The target is a SnoaL-like protein from Actinomycetota.

Target sequence: MGTGSLAVVDAWLNAVNRRDADALQRLTHTQVQIAGPRGNGIMDRAVLADWLARAGFSADQLRWFCGGDGSVVVEQDARWTEVSSNDELGRACIASRFVIRDGRVASYQRHDDGLRAALTAAGLSTDDEVLDRAHH

Starting nanobody, numbered sequentially along its chain: EVQLVESGGGLVQPGGSLRLSCAASDYTSSINIMGWYRQAPGKGREFVAAISRGGITSYADSVKGRFTISRDNSKNTVYLQMNSLRAEDTAVYYCAALDSSYLDEFYWGQGTQVTVSS

Predicted complex (target, then binder):
Amino acid sequence: MGTGSLAVVDAWLNAVNRRDADALQRLTHTQVQIAGPRGNGIMDRAVLADWLARAGFSADQLRWFCGGDGSVVVEQDARWTEVSSNDELGRACIASRFVIRDGRVASYQRHDDGLRAALTAAGLSTDDEVLDRAHH
Amino acid sequence: EVQLVESGGGLVQPGGSLRLSCAASDYTSSINIMGWYRQAPGKGREFVAAISRGGITSYADSVKGRFTISRDNSKNTVYLQMNSLRAEDTAVYYCAALDSSYLDEFYWGQGTQVTVSS
Repeated sequence: MGTGSLAVVDAWLNAVNRRDADALQRLTHTQVQIAGPRGNGIMDRAVLADWLARAGFSADQLRWFCGGDGSVVVEQDARWTEVSSNDELGRACIASRFVIRDGRVASYQRHDDGLRAALTAAGLSTDDEVLDRAHH
Repeated sequence: EVQLVESGGGLVQPGGSLRLSCAASDYTSSINIMGWYRQAPGKGREFVAAISRGGITSYADSVKGRFTISRDNSKNTVYLQMNSLRAEDTAVYYCAALDSSYLDEFYWGQGTQVTVSS
């Protein structure tokens, strides 16, 4: 269900922003498809806790797109901070692509080349945008 | 895997200038952020400056107005122009790169020594 997938991704991204590794892992399959430094691979979800510890990634979610197959794309205003100093390292407008299966994240890939690339990879278009997303 | 090679360090008198460079190699995706950190003897590593692929810069307060970071995306190379150098700028300067292709990975160079003394 498209609205269920949106809720999972929203909770997942909010867990990232608040550095809640336990919530993030509970929202993720034990084996998750994640892109590696030179490609992608299936990894143990524990890598997400390591990610939060070494990276100060956070993002404001801008636009949301949803397919009927559990695919979600989110355009984001991303920020990175240096963990020990909290100094800002940079900002970028990016997109993240998710696949949700059985109420948990099964796949996560970031598209630093922007929204169009993420939509193409997900088999989605701007027609799939969720414009009236209710969020409490 | 990203490999970083720094150059440009050296000995300089107070008030002098140096230009550091750092080239990134062996990568398969975009490097979103490149920057410089430094570590003085007996102190922890501290942030100096960073620049995004899009040209957005950040500086530590201690170097604002004296240091300028720039980037040549075609060469994946970052530069740090250091002017009006002071004794407290003496440190090993490390290049850093953030590969943000899926899960943010920081890569560090070997460091280059900058010494400011009369």

All structures and binding outcomes here are computed, not measured.

Step 1 makes S30->H in CDR1, with L98->K and Y102->K in CDR3. Binder S30 grazes target D112, L98 rests on target W80, and Y102 lies against target I34 and M43. Predicted call: better. H30 still only grazes D112. K98 keeps W80 and hydrogen-bonds to the backbone of target A55. K102 just brushes target R54, to which binder L103 gains a backbone hydrogen bond. The added bonds may explain the gain, though no edit is isolated. All three enter the baseline.

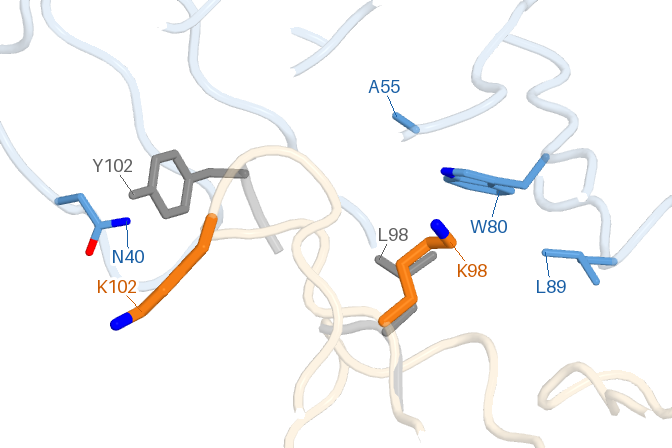
Y102->K and L98->K near target N40, A55, W80 and L89, with the old binder laid onto the new pose, old side chains gray, new ones orange and target residues blue. Dashes in these pictures mark polar contacts in a single prediction; only those that persist from model to model count as bonds in the text.

Step 2 makes H30->S, N32->V and K98->L. H30 and N32, in CDR1, skim target D112 and W80 respectively, while K98 touches W80 and bonds to target A55. This variant is thought to be better able to bind than the baseline. S30 settles against D112, L98 keeps W80, and V32 meets both W80 and target A92. Valine's small nonpolar side chain plausibly suits that patch, offsetting the A55 contacts lost by binder positions 98 and 104. The baseline now differs from the start by V32 and K102.

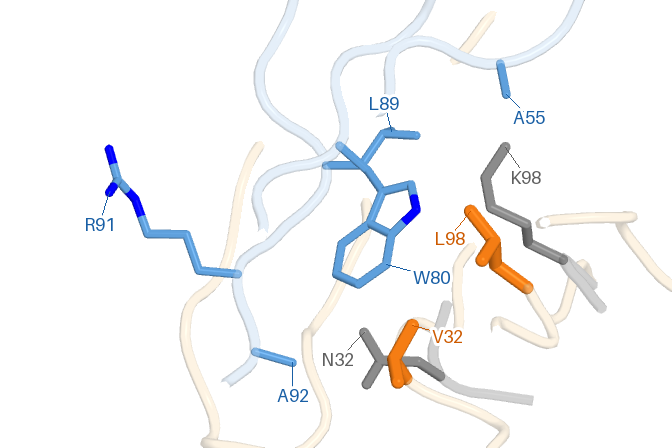
N32->V and K98->L near target A55, W80, L89 and A92.

Step 3 combines V32->F, I33->L, K102->Y and E105->K. V32 sits on target W80 and A92, and I33 on target W80, L89 and G90. K102 skims target A35, P37 and R54, and E105 skims R54. The edits leave the predicted hold far looser than the baseline's. No reliable pose emerges, so contacts cannot explain the loss, although phenylalanine may crowd the valine's site. The baseline stays.

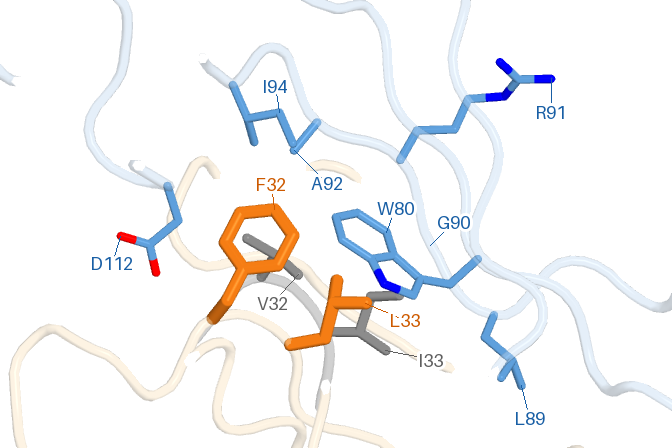
V32->F and I33->L near target W80, L89, G90 and A92.

Step 4 makes only E105->Y, at a CDR3 glutamate in slight contact with target R54. The modelled interaction gains strength over the baseline. Y105 lies against target P37, and aromatic rings often pair well with proline. Elsewhere on the binder, framework Y37 gains a hydrogen bond to target E82, S100 reaches target W80, and D104 regains target A55. The ring may help seat the whole loop. Y105 joins the baseline.

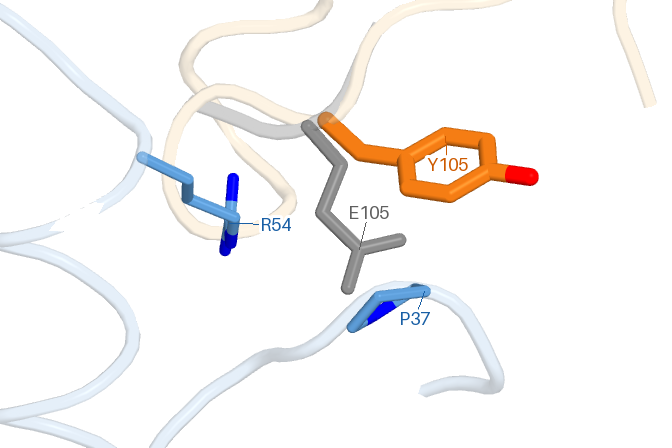
E105->Y beside target P37 and R54.

Step 5 makes I33->G, S100->G and S101->R. I33 covers target W80, L89 and G90. In CDR3, S100 touches W80 and hydrogen-bonds to target D112 and, through backbone, R110, while S101 has a backbone bond to D112. Predicted affinity stands far below the baseline's. The binder adopts another pose, with G33 faintly touching target M43 and V47, G100 making a backbone bond to target W51, and R101 only glancing off the surface. The glycines probably remove side chains that locate the loops. None is kept.

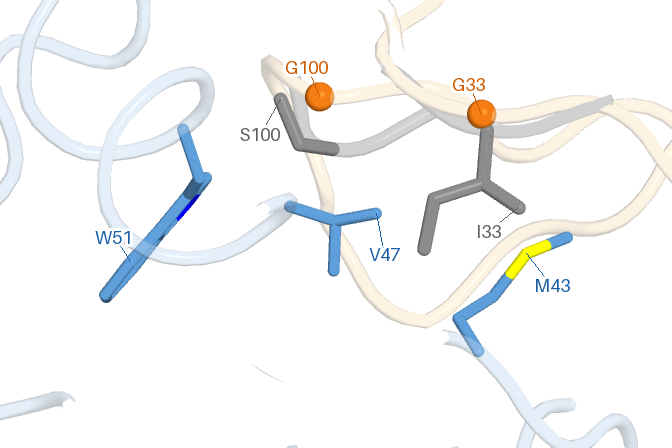
S100->G and I33->G near target M43, V47 and W51, with the old binder laid onto the new pose.

Step 6 makes S30->K, V32->M and S100->R. S30 touches target D112, V32 touches target W80, A92 and D112, and S100 bonds to target R110 and D112 beside W80. Swapping these in is expected to give a far weaker binder. R100 forms a salt bridge with D112, but the pose shifts. K30 finds no stable partner, M32 sits on W80 and target G90, and binder I33, Y37 and F47 lose their contacts with target G90, E82 and D87 respectively. The longer side chains may displace the binder at a cost the salt bridge cannot repay. The baseline is unchanged.

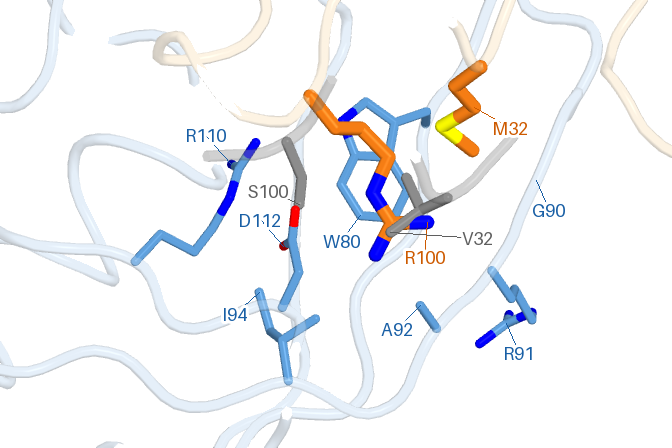
S100->R and V32->M near target W80, G90, R110 and D112.

Step 7 makes S100->D alone, at the serine touching target W80 and bonded to target R110 and D112. Predicted call: far worse. D100 retains only contact with R110, without the hydrogen bonds. The pose slips, and despite new contacts elsewhere, binder S30, V32 and I33 lose target D112, A92 and L89 respectively. A carboxylate so near D112 is probably repelled, suggesting a site suited to something small and neutral. S100 stays.

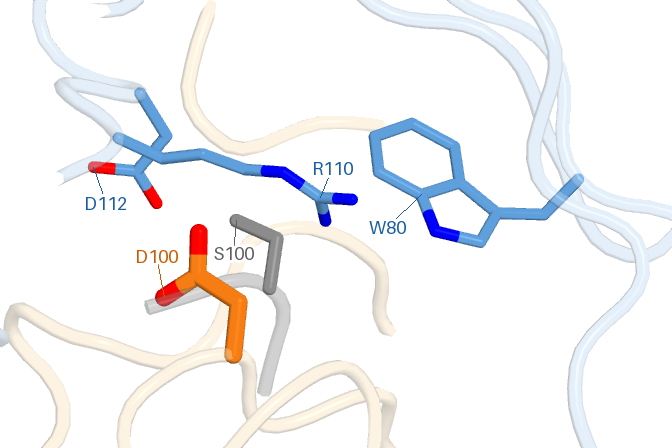
S100->D among target W80, R110 and D112.

Step 8 makes Y59->N, S101->K and L103->D. Y59, in CDR2, has no lasting contact, and S101 bonds through backbone to target D112. L103, in CDR3, rests on target I34 and W51 with a backbone bond to target R54. The variant is thought to be far less able to bind, and it yields no dependable pose. Putting a charge against hydrophobic I34 and W51 is one plausible cause. The edits are dropped.

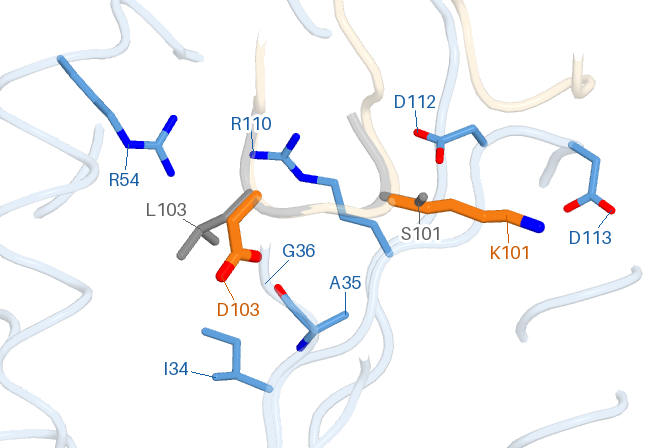
L103->D and S101->K, laid onto the earlier pose, near target I34, R54, R110 and D112.

Step 9 makes I33->E, S58->D, S101->R and K102->Y. I33 covers target W80, L89 and G90, and S58, in CDR2, hydrogen-bonds to the backbone of target E88. S101 bonds to target D112, and K102 lies along target G36 and P37. The computed hold is far looser than the baseline's, with no trustworthy placement. Glutamate may suit the nonpolar patch poorly, and aspartate near E88 could be repelled, but the edits cannot be separated. None is retained.

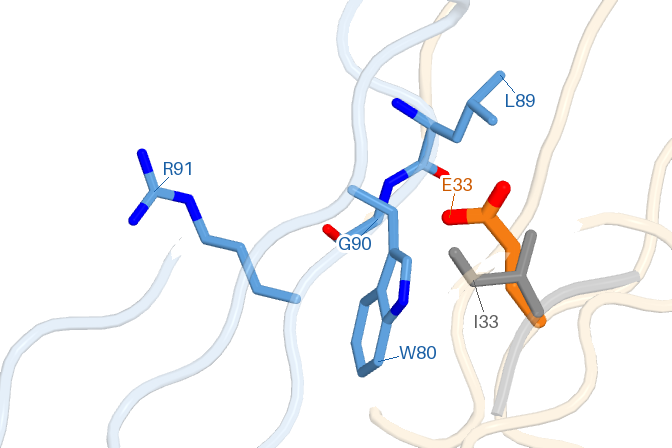
I33->E, laid onto the earlier pose, near target W80, L89, G90 and R91.

Step 10 makes S30->L, S101->V and Y105->L. Both serines contact target D112, S101 by a backbone hydrogen bond, and Y105 rests on target P37. The modelled interaction loses strength against the baseline. L30 touches target D112 and D113, V101 touches D112 without the bond, and L105 still meets P37. Binder V32 loses target A92, and binder Y37 loses its bond to target E82. Nonpolar side chains are probably poor company for the aspartates, and leucine may not replace the ring. The baseline holds.

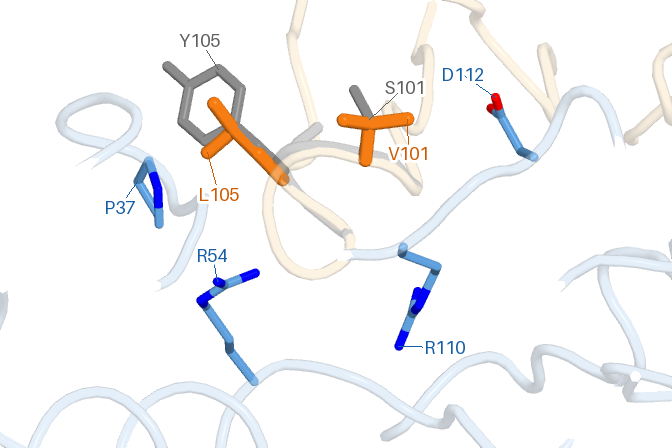
S101->V and Y105->L near target P37, R54, R110 and D112.

Step 11 makes V32->N, I56->Q and L103->Y. V32 touches target W80, A92 and D112, I56 in CDR2 has no persistent partner, and L103 sits on target I34 and W51. Predicted affinity falls far below the baseline's, and the pose is unresolved. Earlier designs dock with N32, so the rigid, bulky tyrosine at 103 is the more tempting explanation, though unproven. All three are set aside.

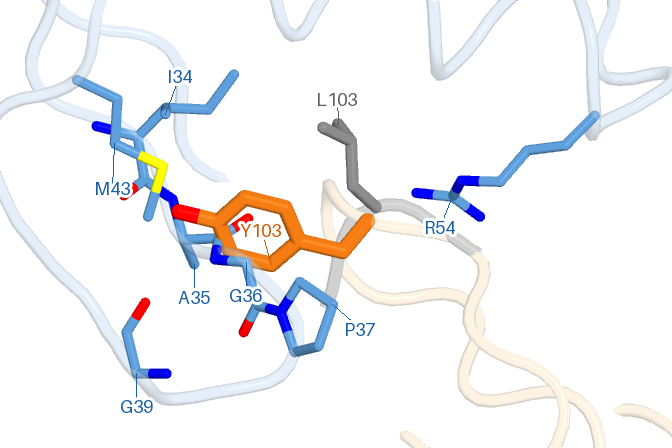
L103->Y, laid onto the earlier pose, near target I34, G36, M43 and R54.

Step 12 makes V32->Y, I33->L and S58->D. V32 and I33 share target W80, also reaching target A92 and L89 respectively, and S58 bonds to the backbone of target E88. Swapping these in is predicted to make a far weaker binder, with no credible pose. As in step 3, an aromatic at 32 accompanies leucine at 33, and either could spoil the fit around W80. The baseline stays.

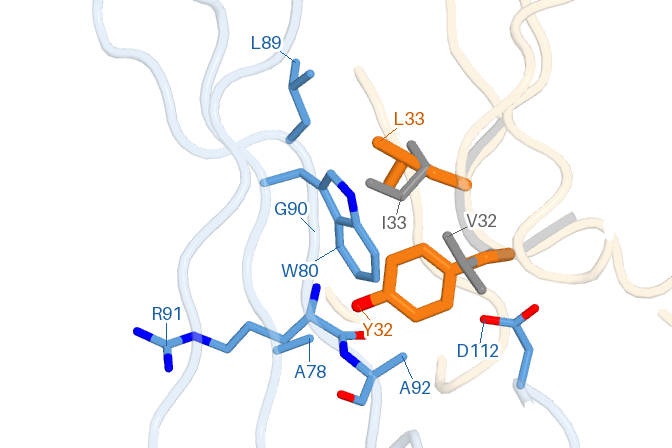
V32->Y and I33->L, laid onto the earlier pose, near target W80, L89, G90 and A92.

Step 13 makes M34->W, S100->P, K102->Y and L103->P. Binder M34, in CDR1, has no regular contact, and K102 lies on target G36 and P37. S100 and L103 make backbone bonds to target R110 and R54, and touch target W80 and W51, respectively. Predicted call: far worse. The binder cannot be placed reliably. Proline restricts the backbone and lacks an amide hydrogen, so it may disrupt this closely bonded stretch of CDR3. Nothing carries forward.

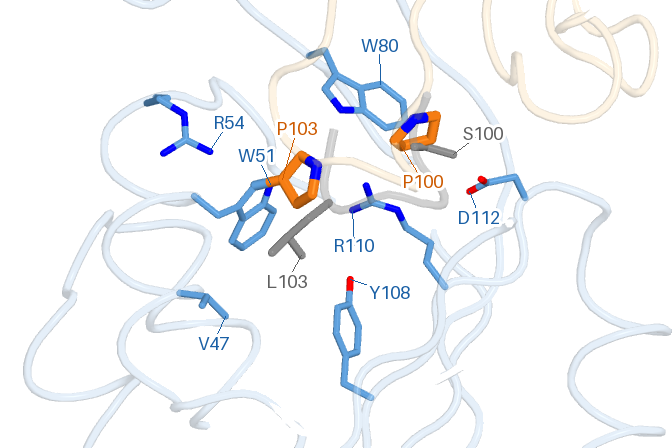
L103->P and S100->P near target W51, R54, W80 and R110.

Step 14 makes S29->K, at a CDR1 serine that skims target D112 and D113. The variant is thought to be about as able to bind as the baseline. K29 merely brushes D112 and forms no salt bridge. Binder S30 gains a backbone bond to D112, while binder R53 loses a contact and S100 a hydrogen bond there. The position seems too peripheral for a charge to help, and S29 stays.

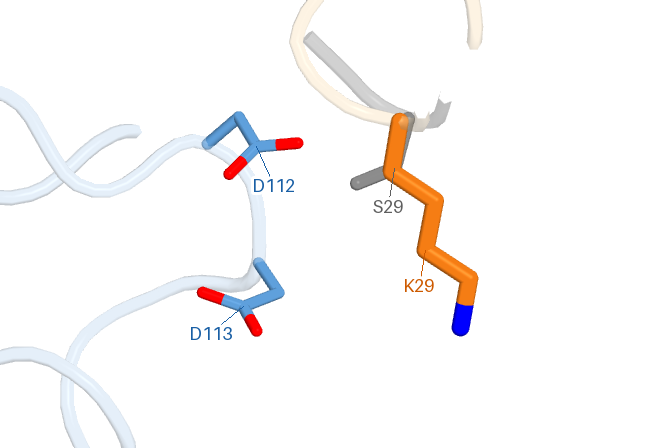
S29->K beside target D112 and D113.

Step 15 makes V32->I, S100->P and L103->I. V32 touches target W80, A92 and D112, S100 bonds to target R110 and D112, and L103 rests on target I34 and W51. The predicted hold is far looser than the baseline's, and no pose is dependable. Proline at 100 is again a suspect, but the isoleucines could also alter the fit. The edits are discarded.

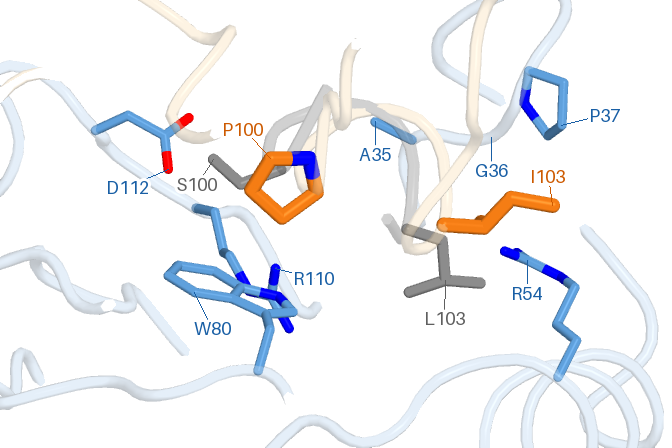
L103->I and S100->P, laid onto the earlier pose, near target R54, W80, R110 and D112.

Step 16 makes I56->E, Y59->W, S101->N and L103->M. I56 and Y59 have no lasting contacts, S101 bonds through backbone to target D112, and L103 touches target I34 and W51 with a backbone bond to target R54. The modelled interaction gains strength over the baseline. E56 and W59 only graze target R91 and D87 respectively. N101 hydrogen-bonds to D112 and leans on target R110, while flexible M103 preserves leucine's contacts. At D112, binder R53 gains a salt bridge and S30 a backbone bond, as S100 loses its hydrogen bond. This rearranged polar network may account for the gain, though no edit can be singled out. All four enter the baseline.

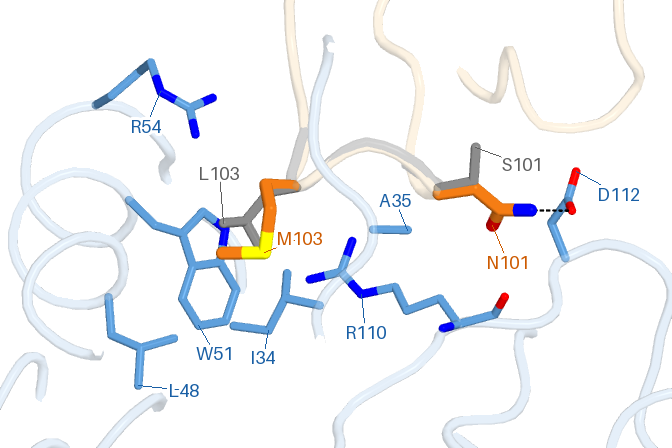
L103->M and S101->N near target I34, W51, R54, R110 and D112.

Step 17 makes D104->Y alone. This CDR3 aspartate hydrogen-bonds to target W51 and W80, forms a salt bridge with target R110, touches target A55 and has a backbone bond to target R54. Predicted affinity stands far below the baseline's, with no reliable pose. Tyrosine is larger and uncharged, so it probably cannot fit between the tryptophans and pair with the arginine as the carboxylate does. D104 stays.

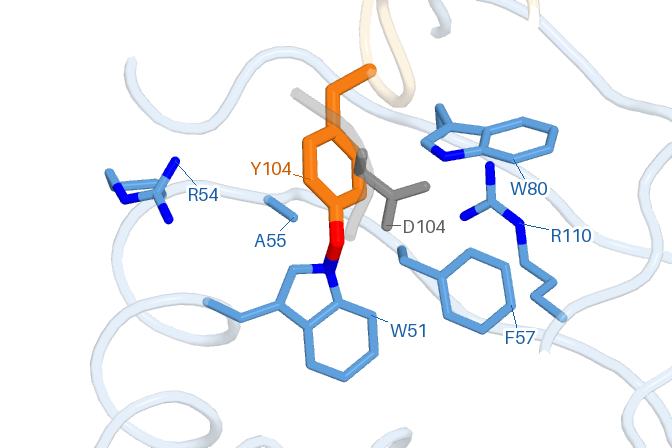
D104->Y among target W51, R54, A55, W80 and R110.

Step 18 makes R53->H, S100->D, N101->Y and D104->W. R53, in CDR2, forms a salt bridge with target D112, and N101 hydrogen-bonds to it. S100 touches target W80 and bonds to target R110, while D104 links R110, W80 and target W51. Swapping these in is expected to leave a far weaker binder, and the pose is unresolved. The loss fits the single edits at 100 and 104, and says little about H53 or Y101. None is kept.

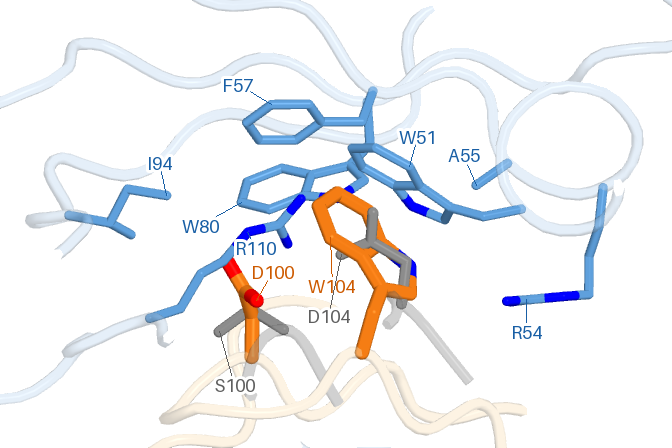
D104->W and S100->D, laid onto the earlier pose, near target W51, R54, W80 and R110.

The best design is the baseline from step 16, carrying N32->V, I56->E, Y59->W, S101->N, Y102->K, L103->M and E105->Y. It is predicted to bind far better than the start, with a confidently modelled interface.

Final sequence: EVQLVESGGGLVQPGGSLRLSCAASDYTSSIVIMGWYRQAPGKGREFVAAISRGGETSWADSVKGRFTISRDNSKNTVYLQMNSLRAEDTAVYYCAALDSNKMDYFYWGQGTQVTVSS

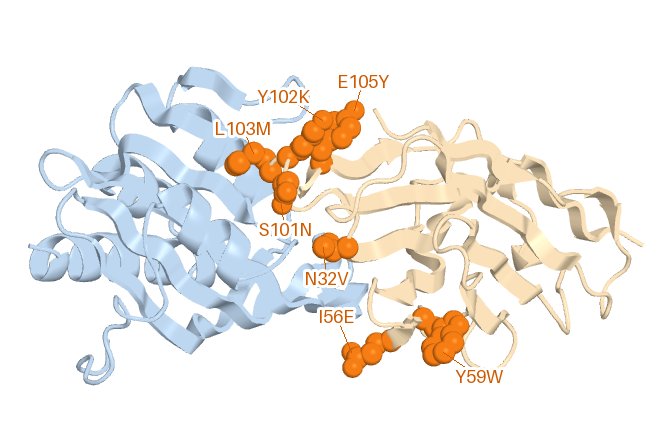
The whole final complex, with the target pale blue, the binder pale orange and side chains that differ from the start as orange spheres.

The predictions favor a binder built around target W80 and its neighbors. Single edits give the clearest guidance: aspartate at binder 104 to link target W51, W80 and R110, a small neutral serine at 100, and tyrosine at 105 against target P37.

With less certainty, because their edits come in groups or they are never varied, the predictions favor aliphatic V32, I33 and L98 around target W80, and methionine or leucine at 103 against target I34 and W51. Binder K102 lies along target G36 and P37. Target D112 suits polar partners, here binder S30, R53 and N101. Binder Y37, F47, A50 and S58 support the interface along target E82 and D87 to L89.

The predictions argue against an aromatic at binder 104 and an acid at 100. More tentatively, they disfavor bulk at 32, glycine or charge at 33, proline in CDR3, and charge or a ring at 103. Adding positive charge near target D112 brings no predicted gain in any variant tried.